The binder, an antibody Fv, covered a surface of the addiction module toxin RelE from the Parcubacteria group made up of the N-terminal segment, a nearby acidic helix and the C-terminal end. All structures and binding effects here are model predictions, and experiments might show otherwise.

Target: MKIVILFTVHTFLDKLDAPVRSEAYKLLDLLEQYGHSLSMPVAKPIGGGLWELRLTGRPQIRMLYSFCDGFPVVVIALQKQRSALPQSAIELAKRRFSEYCK

Starting design: VH: EVQLQQSGPELVQPGASVKISCKTSGYTFTVRDMHWVKQSHGKSLEWIGGIYPGDDQKSYKQSFKDKATLTVDKSSSTAYMELNSLTSEDSAVYYCATIERDYWGQGTLVTVSA VL: DILLTQSPAILSVSPGERVSFSCRASQSISSRLHWFQQRINGSPRLLIEYANKLESGIPSRFSGSGSGTDFTLTINSVESEDIADYYCQQTLELTMTFGSGTKLEIK

Here is the predicted structure of the unmutated complex.
Amino acid sequence: MKIVILFTVHTFLDKLDAPVRSEAYKLLDLLEQYGHSLSMPVAKPIGGGLWELRLTGRPQIRMLYSFCDGFPVVVIALQKQRSALPQSAIELAKRRFSEYCK
Amino acid sequence: EVQLQQSGPELVQPGASVKISCKTSGYTFTVRDMHWVKQSHGKSLEWIGGIYPGDDQKSYKQSFKDKATLTVDKSSSTAYMELNSLTSEDSAVYYCATIERDYWGQGTLVTVSA
Amino acid sequence: DILLTQSPAILSVSPGERVSFSCRASQSISSRLHWFQQRINGSPRLLIEYANKLESGIPSRFSGSGSGTDFTLTINSVESEDIADYYCQQTLELTMTFGSGTKLEIK
């Protein structure tokens, strides 16, 4: 299916060590294949139509996405350093998505 | 409607620099990436690099890292590419594009005199 | 870099014929393959995104198929306005690449 990955997500992933980057792109491949059907443990809804792709292990990577006209748009990638996602990252993801999908 | 309007053709001497502009309208400039593409005469398209205006993140194809510099001006919704130390191999048409959508500039011809 | 191999380099057909363009990737690119048309003196124009999704405003005689490494663009019944170069592009990774193109000529 269609998947939109914002450039800033690609540049974040490009800075990761090769094994971690490969695993992150495998998760994006699963999102492309399954879309709305992708669920725990790899994907978690986080409210307001926003979802989280979850790379567990070291480092813990999170990619935030939502659906525009049935296709996923991935708007932020980050390394999780606390037990919860920063509220500023969630707010930025929502703003980027709403500006993308008008 | 989305429009990408590029600056006009350039005729320059070897060793000079050129800065190409790509003025955008009809979409939110800061939320979409901008890509630059080179097309030498009779040859295929070659990706130079891209920039995300929202946070100024940019990346270049390795062969262009020392050749091209991408910048944006958010207040005018304009992207720029500067090419330095020009040689005859840099003579080409250069496009800006938002490749996820079908929006391309009209192209800018750069001719480096022999 | 992911290499895209387009074949043949030139297609020469009569008006109304069905024509197919081939693009092969050096590794799997899932469905992240896009097709462009470029008329003489024109900018590239997106025809098909994500292997088989026809862009708005493109005639229905154009279609795309394939996934993984083998992709095909098809024109059902070629018209004179379809004289152009056709390129495939992959967007699997940050470094995008284009095929070398196939020129469509009308006999």

Numbering runs sequentially along each chain. Binder residues are marked heavy or light.

## Round 1: heavy 32 and light 32

Swapping R to M at heavy position 32 and R to H at light position 32 was predicted to be very damaging. The heavy arginine had packed on target Y100, and the light one had formed salt bridges with target D29 and E32. The variant could not be placed reliably, and neither swap could be blamed alone.

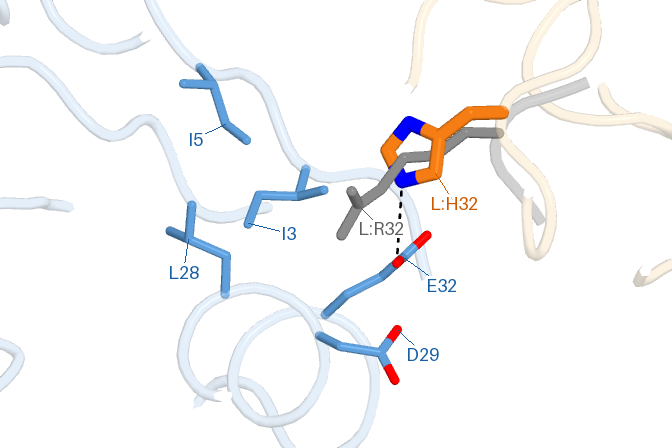
R to H at light position 32 near target I3, D29 and E32, with the old side chain gray, the new one orange and target residues blue. Throughout, dashed lines are the polar contacts of just the one model drawn; a bond that most other predictions lack is treated as absent in the text.

## Round 2: light 49

E to R at light position 49 was predicted to destabilize the complex greatly. This framework glutamate had formed a salt bridge with target K2. No dependable pose remained, plausibly because two positive charges now faced each other.

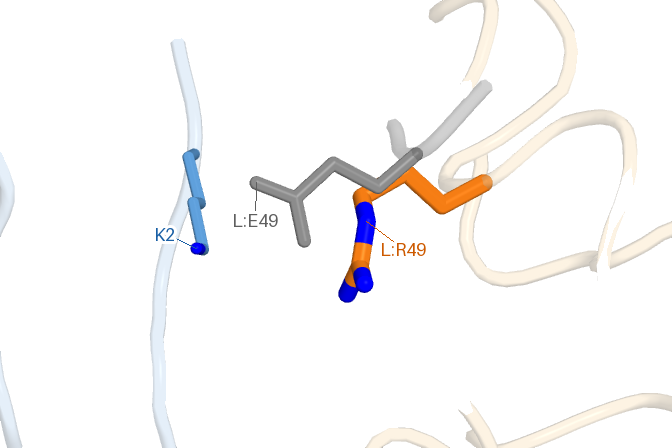
E to R at light position 49, beside target K2.

## Round 3: heavy 59 and light 50

Together, S to F at heavy position 59 and Y to W at light position 50 were predicted to be severely damaging. Heavy S59 had rested against target F7, while light Y50 had packed on target K2 and I3 and hydrogen-bonded to the I3 backbone. Either larger ring might have caused crowding, but the pose was too uncertain to tell.

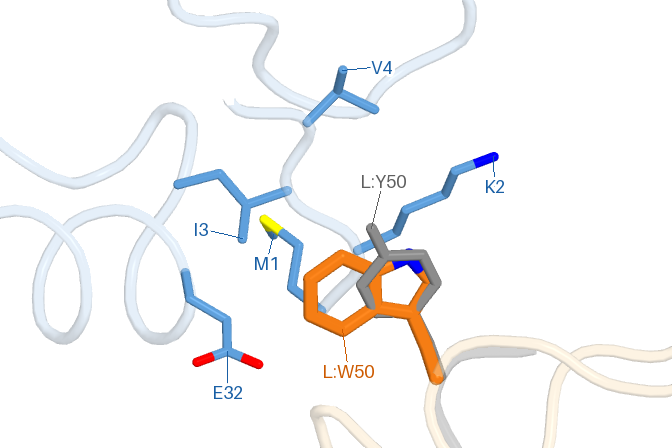
Y to W at light position 50, with target K2 and I3.

## Round 4: light 32

R to F at light position 32 was predicted to destabilize the complex sharply. Phenylalanine cannot replace the arginine's salt bridges to target D29 and E32, and no credible pose emerged. Like round 1, this suggested that the acidic patch favored a positive charge here.

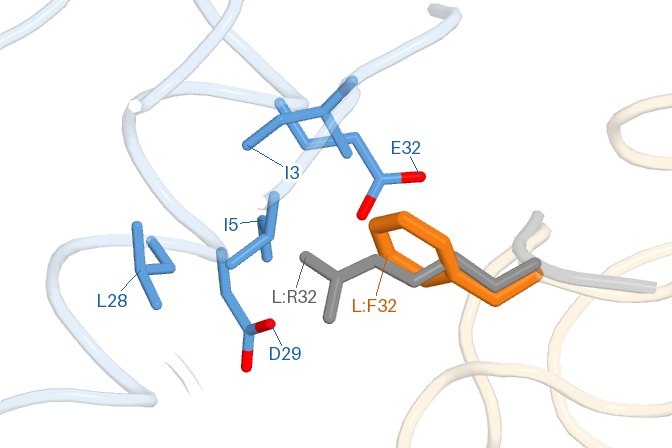
R to F at light position 32, laid onto the earlier pose near target D29 and E32.

## Round 5: light 30

S to Y at light position 30 was predicted to be advantageous, and was kept. The serine had only grazed target E32, whereas the tyrosine packed on target K26 and D29, probably covering more of the helix. Elsewhere, heavy Q57 reached target F7 and light L92 reached target Y25, though light R32 lost its bridge to target D29 and heavy D55 its hydrogen bond to target T8.

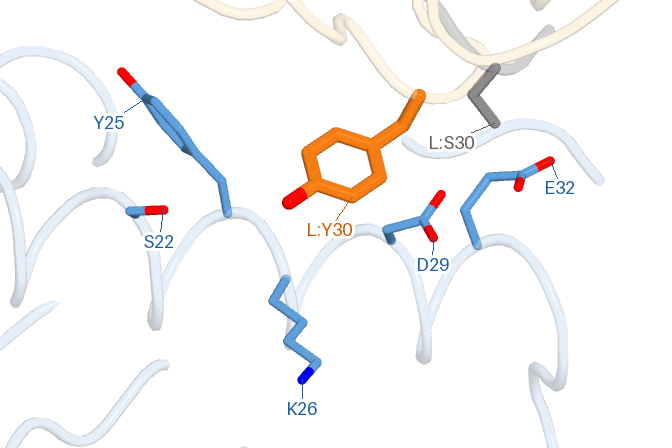
S to Y at light position 30, with target K26, D29 and E32.

## Round 6: light 94

A large destabilization was predicted for L to F at light position 94. The leucine had nestled against target F7, H10 and T11. The variant had no trustworthy pose, perhaps because a rigid ring suited that space less well.

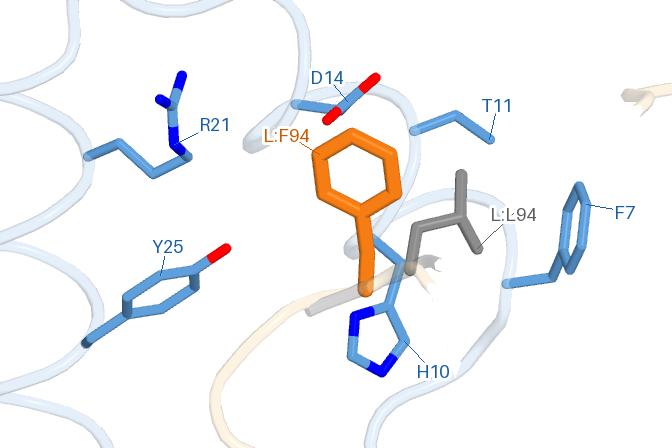
L to F at light position 94, laid onto the earlier pose near target F7, H10 and T11.

## Round 7: heavy 57 and light 94

Pairing Q to E at heavy position 57 with L to F at light position 94 was predicted to be highly damaging. The glutamine had packed on target F7 and T11 and hydrogen-bonded to T11. Placement was again unreliable, as with light F94 alone, so little was learned about the glutamate.

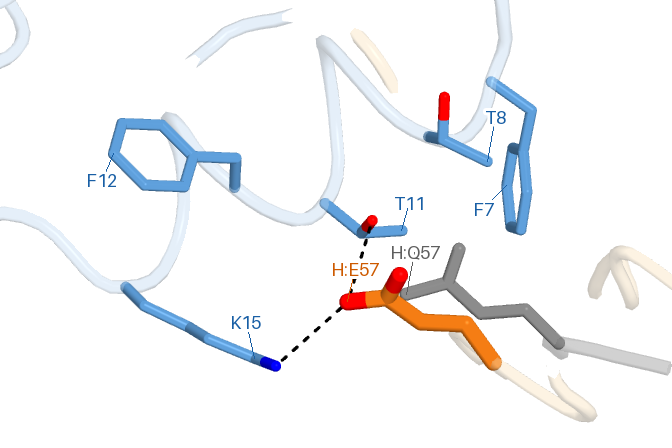
Q to E at heavy position 57, with target F7 and T11.

## Round 8: heavy 100

E to M at heavy position 100 was predicted to destabilize the complex severely. The glutamate, in CDR-H3, had hydrogen-bonded to target Y100. Methionine is a poor partner for such a bond, which may be why the pose became uncertain.

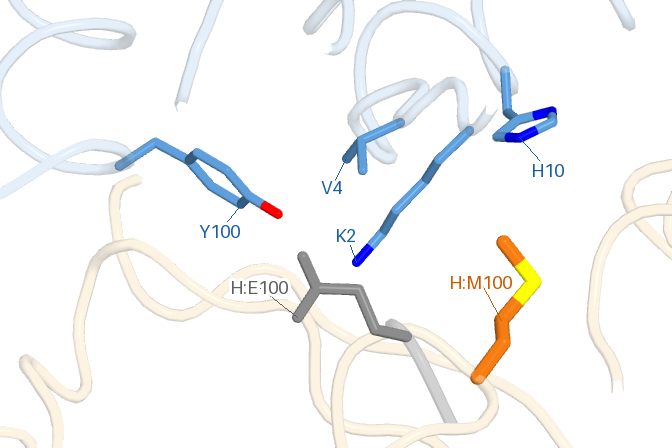
E to M at heavy position 100, laid onto the earlier pose near target Y100.

## Round 9: light 92

L to Y at light position 92 was predicted to stabilize the complex, and joined light Y30 in the best design so far. The leucine had packed only on target Y25. The tyrosine kept that contact and also packed on and hydrogen-bonded to target D29, so a ring with a polar tip seemed to suit this mixed surface. Heavy D55 also regained its bond to target T8.

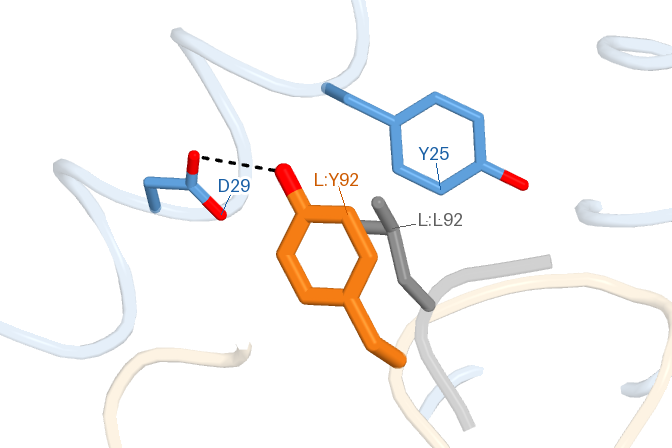
L to Y at light position 92, with target Y25 and D29.

## Round 10: heavy 31

For V to D at heavy position 31, the predicted effect was very damaging. The valine had packed on target E99, so the swap may have brought two negative charges together. No reliable pose was available to check this.

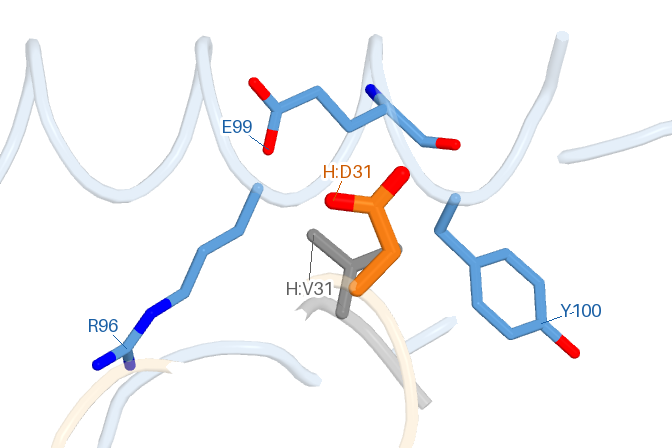
V to D at heavy position 31, laid onto the earlier pose near target E99.

## Round 11: heavy 30 and heavy 33

T to S at heavy position 30, combined with D to Y at heavy position 33, was predicted to destabilize the complex greatly. The threonine had just brushed target E99, while the aspartate had packed on target F7 and hydrogen-bonded to its backbone. The variant's position was unresolved. Losing that bond was a plausible cause, but the swaps were not separated.

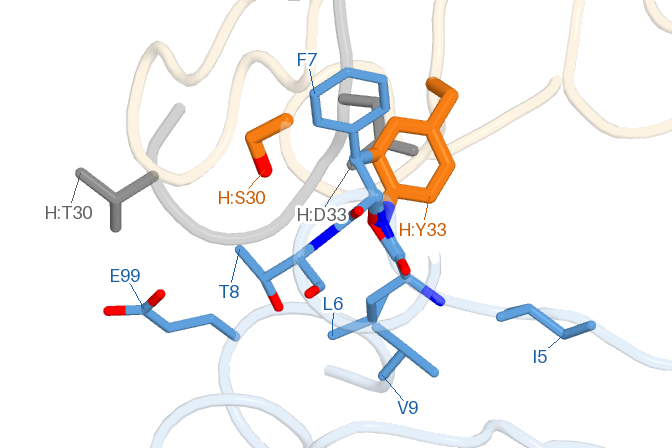
T to S at heavy position 30 and D to Y at heavy position 33, with target F7 and E99.

## Round 12: light 31

S to R at light position 31 was predicted to be severely damaging. The serine had hydrogen-bonded to target E32 through both side chain and backbone. The arginine formed a salt bridge there instead, and light Y30 lost contact with target Q33. The small residue's close fit may have mattered more than charge, though the contacts did not explain so large a drop.

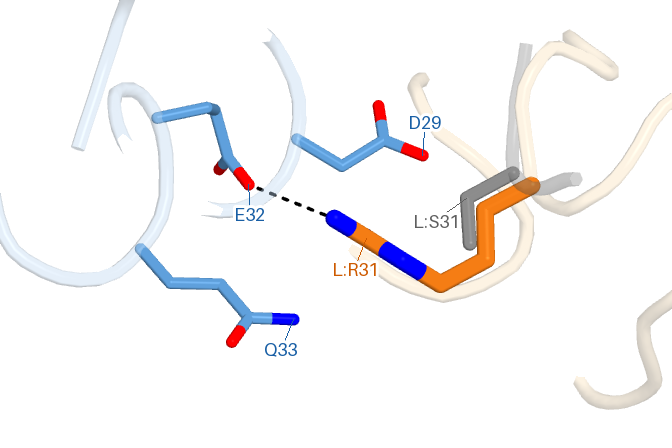
S to R at light position 31 near target E32 and Q33, with the old binder laid onto the new pose.

## Round 13: heavy 55

D to L at heavy position 55 was predicted to destabilize the complex heavily. The aspartate had offered a hydrogen bond to target T8 and a salt bridge to target R96. Leucine can supply neither, which probably explained the lack of a convincing pose.

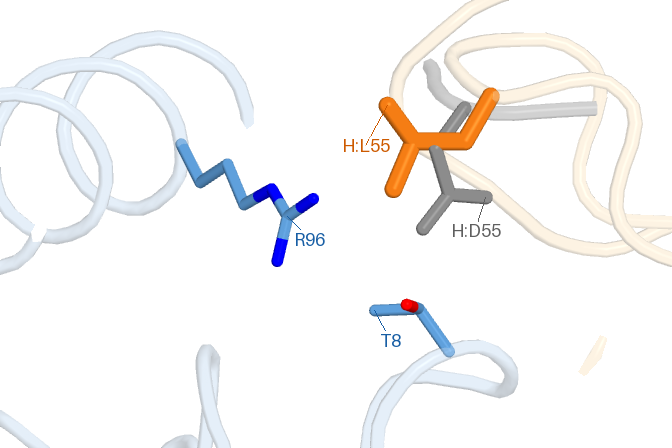
D to L at heavy position 55, with target T8 and R96.

## Round 14: heavy 50

Swapping G to Q at heavy position 50 was predicted to be highly damaging. The glycine had lain at the edge of contact with target F7. The variant could not be positioned with confidence, possibly because glutamine took up room the target's ring needed.

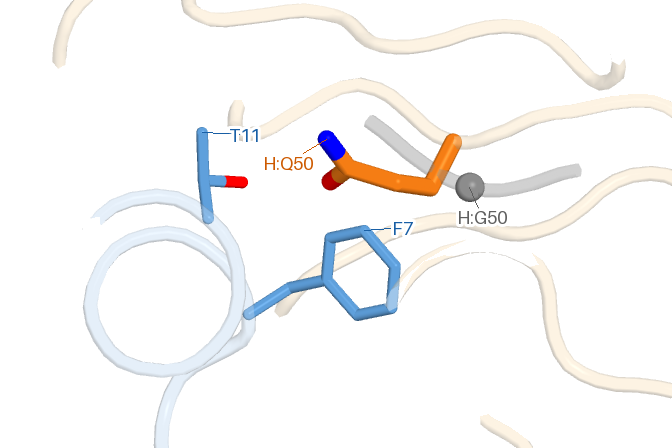
G to Q at heavy position 50, with target F7 and T11.

## Round 15: heavy 31 and light 30

V to D at heavy position 31 with Y to R at light position 30 was predicted to be advantageous, and both were carried forward. The light tyrosine had packed on target D29 and Q33, whereas the arginine packed on D29 and E32 and formed a salt bridge with E32. Heavy D31 sat close to the like charge of target E99 but paired with target K102. Heavy Y52 gained a hydrogen bond to target E99, and heavy R32 lost its hold on target Y100.

Since heavy D31 alone had been damaging in round 10, the arginine apparently made the difference. It was never tried alone, so whether the aspartate helped in its company remained open.

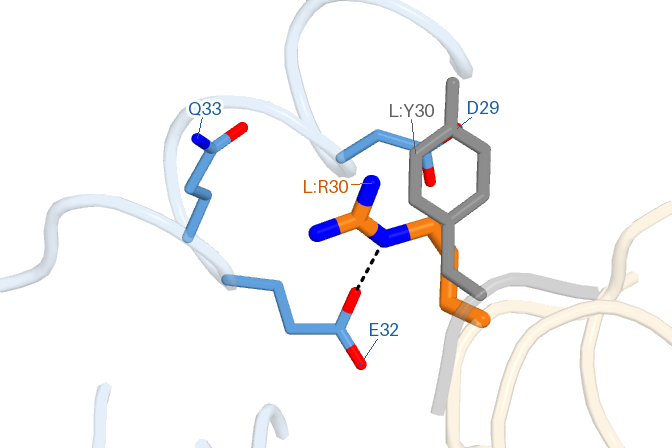
Y to R at light position 30, with target D29, E32 and Q33.

## Round 16: heavy 57 and light 94

On this new background, Q to E at heavy position 57 with L to F at light position 94 was predicted to destabilize the complex greatly. Heavy 57 traded packing on target T8 for packing on T11 and a salt bridge with K15. Light F94 touched target F7, H10, T11 and D14, just as the leucine had. Heavy Y52 lost its bond to target E99 and light Y92 its packing on target Y25, hinting that the fit had shifted.

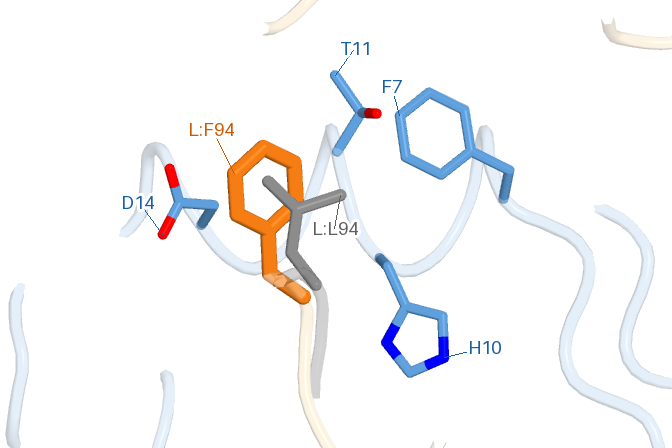
L to F at light position 94, with target F7, H10, T11 and D14.

## Round 17: heavy 57

Alone, Q to E at heavy position 57 was predicted to be tolerated, with essentially no change, and was not kept. The glutamate retained the packing on target T8 and added a hydrogen bond to T11, while light S31 lost its bond to target E32. This pointed to light F94 as the damaging swap in round 16.

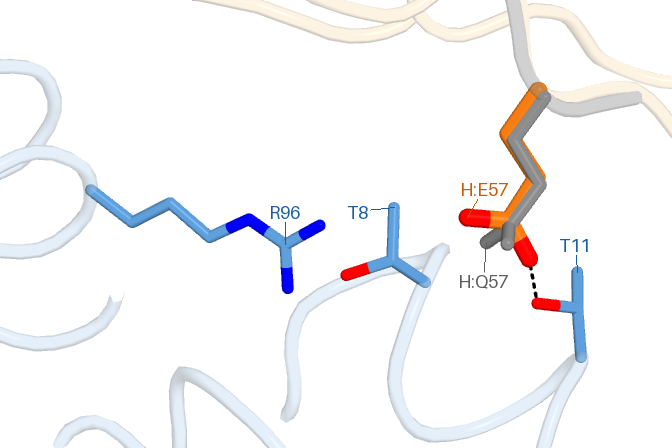
Q to E at heavy position 57, with target T8 and T11.

## What the target wanted

The best design overall came from round 15 and carried heavy D31, light R30 and light Y92. It had a confident pose and was predicted to form a far more stable complex than the start.

Final design: VH: EVQLQQSGPELVQPGASVKISCKTSGYTFTDRDMHWVKQSHGKSLEWIGGIYPGDDQKSYKQSFKDKATLTVDKSSSTAYMELNSLTSEDSAVYYCATIERDYWGQGTLVTVSA VL: DILLTQSPAILSVSPGERVSFSCRASQSIRSRLHWFQQRINGSPRLLIEYANKLESGIPSRFSGSGSGTDFTLTINSVESEDIADYYCQQTYELTMTFGSGTKLEIK

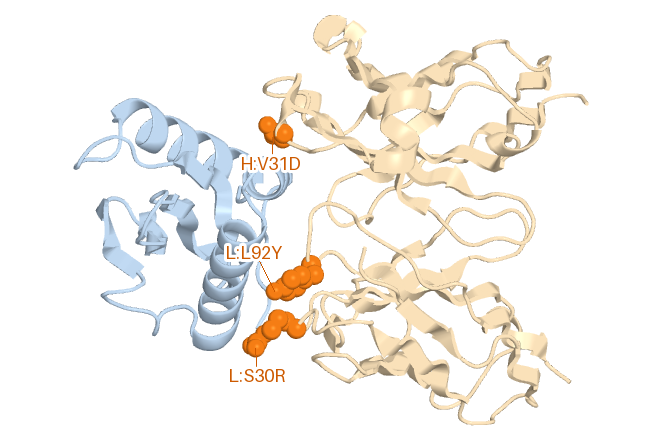
The final complex, with the target pale blue, the binder pale orange and side chains that differ from the start as orange spheres.

At the acidic helix bearing target D29 and E32, the predictions favored arginine at light 32 and, alongside heavy D31, at light 30. They preferred a small hydrogen-bonding serine between them, and a tyrosine at light 92 spanning target Y25 and D29. Target K2 and R96 were best met by the acids at light 49 and heavy 55, and target Y100 by the hydrogen bond from heavy E100. Light Y50 held target K2 and I3, while heavy D33, H35 and S59 and light L94 surrounded target F7.

The predictions argued against added bulk near target F7, notably at light 94 and heavy 50, and against replacing paired charges with hydrophobic or opposite ones. They also disfavored aspartate at heavy 31 on its own and arginine at light 31, where even a new salt bridge came with a large predicted loss.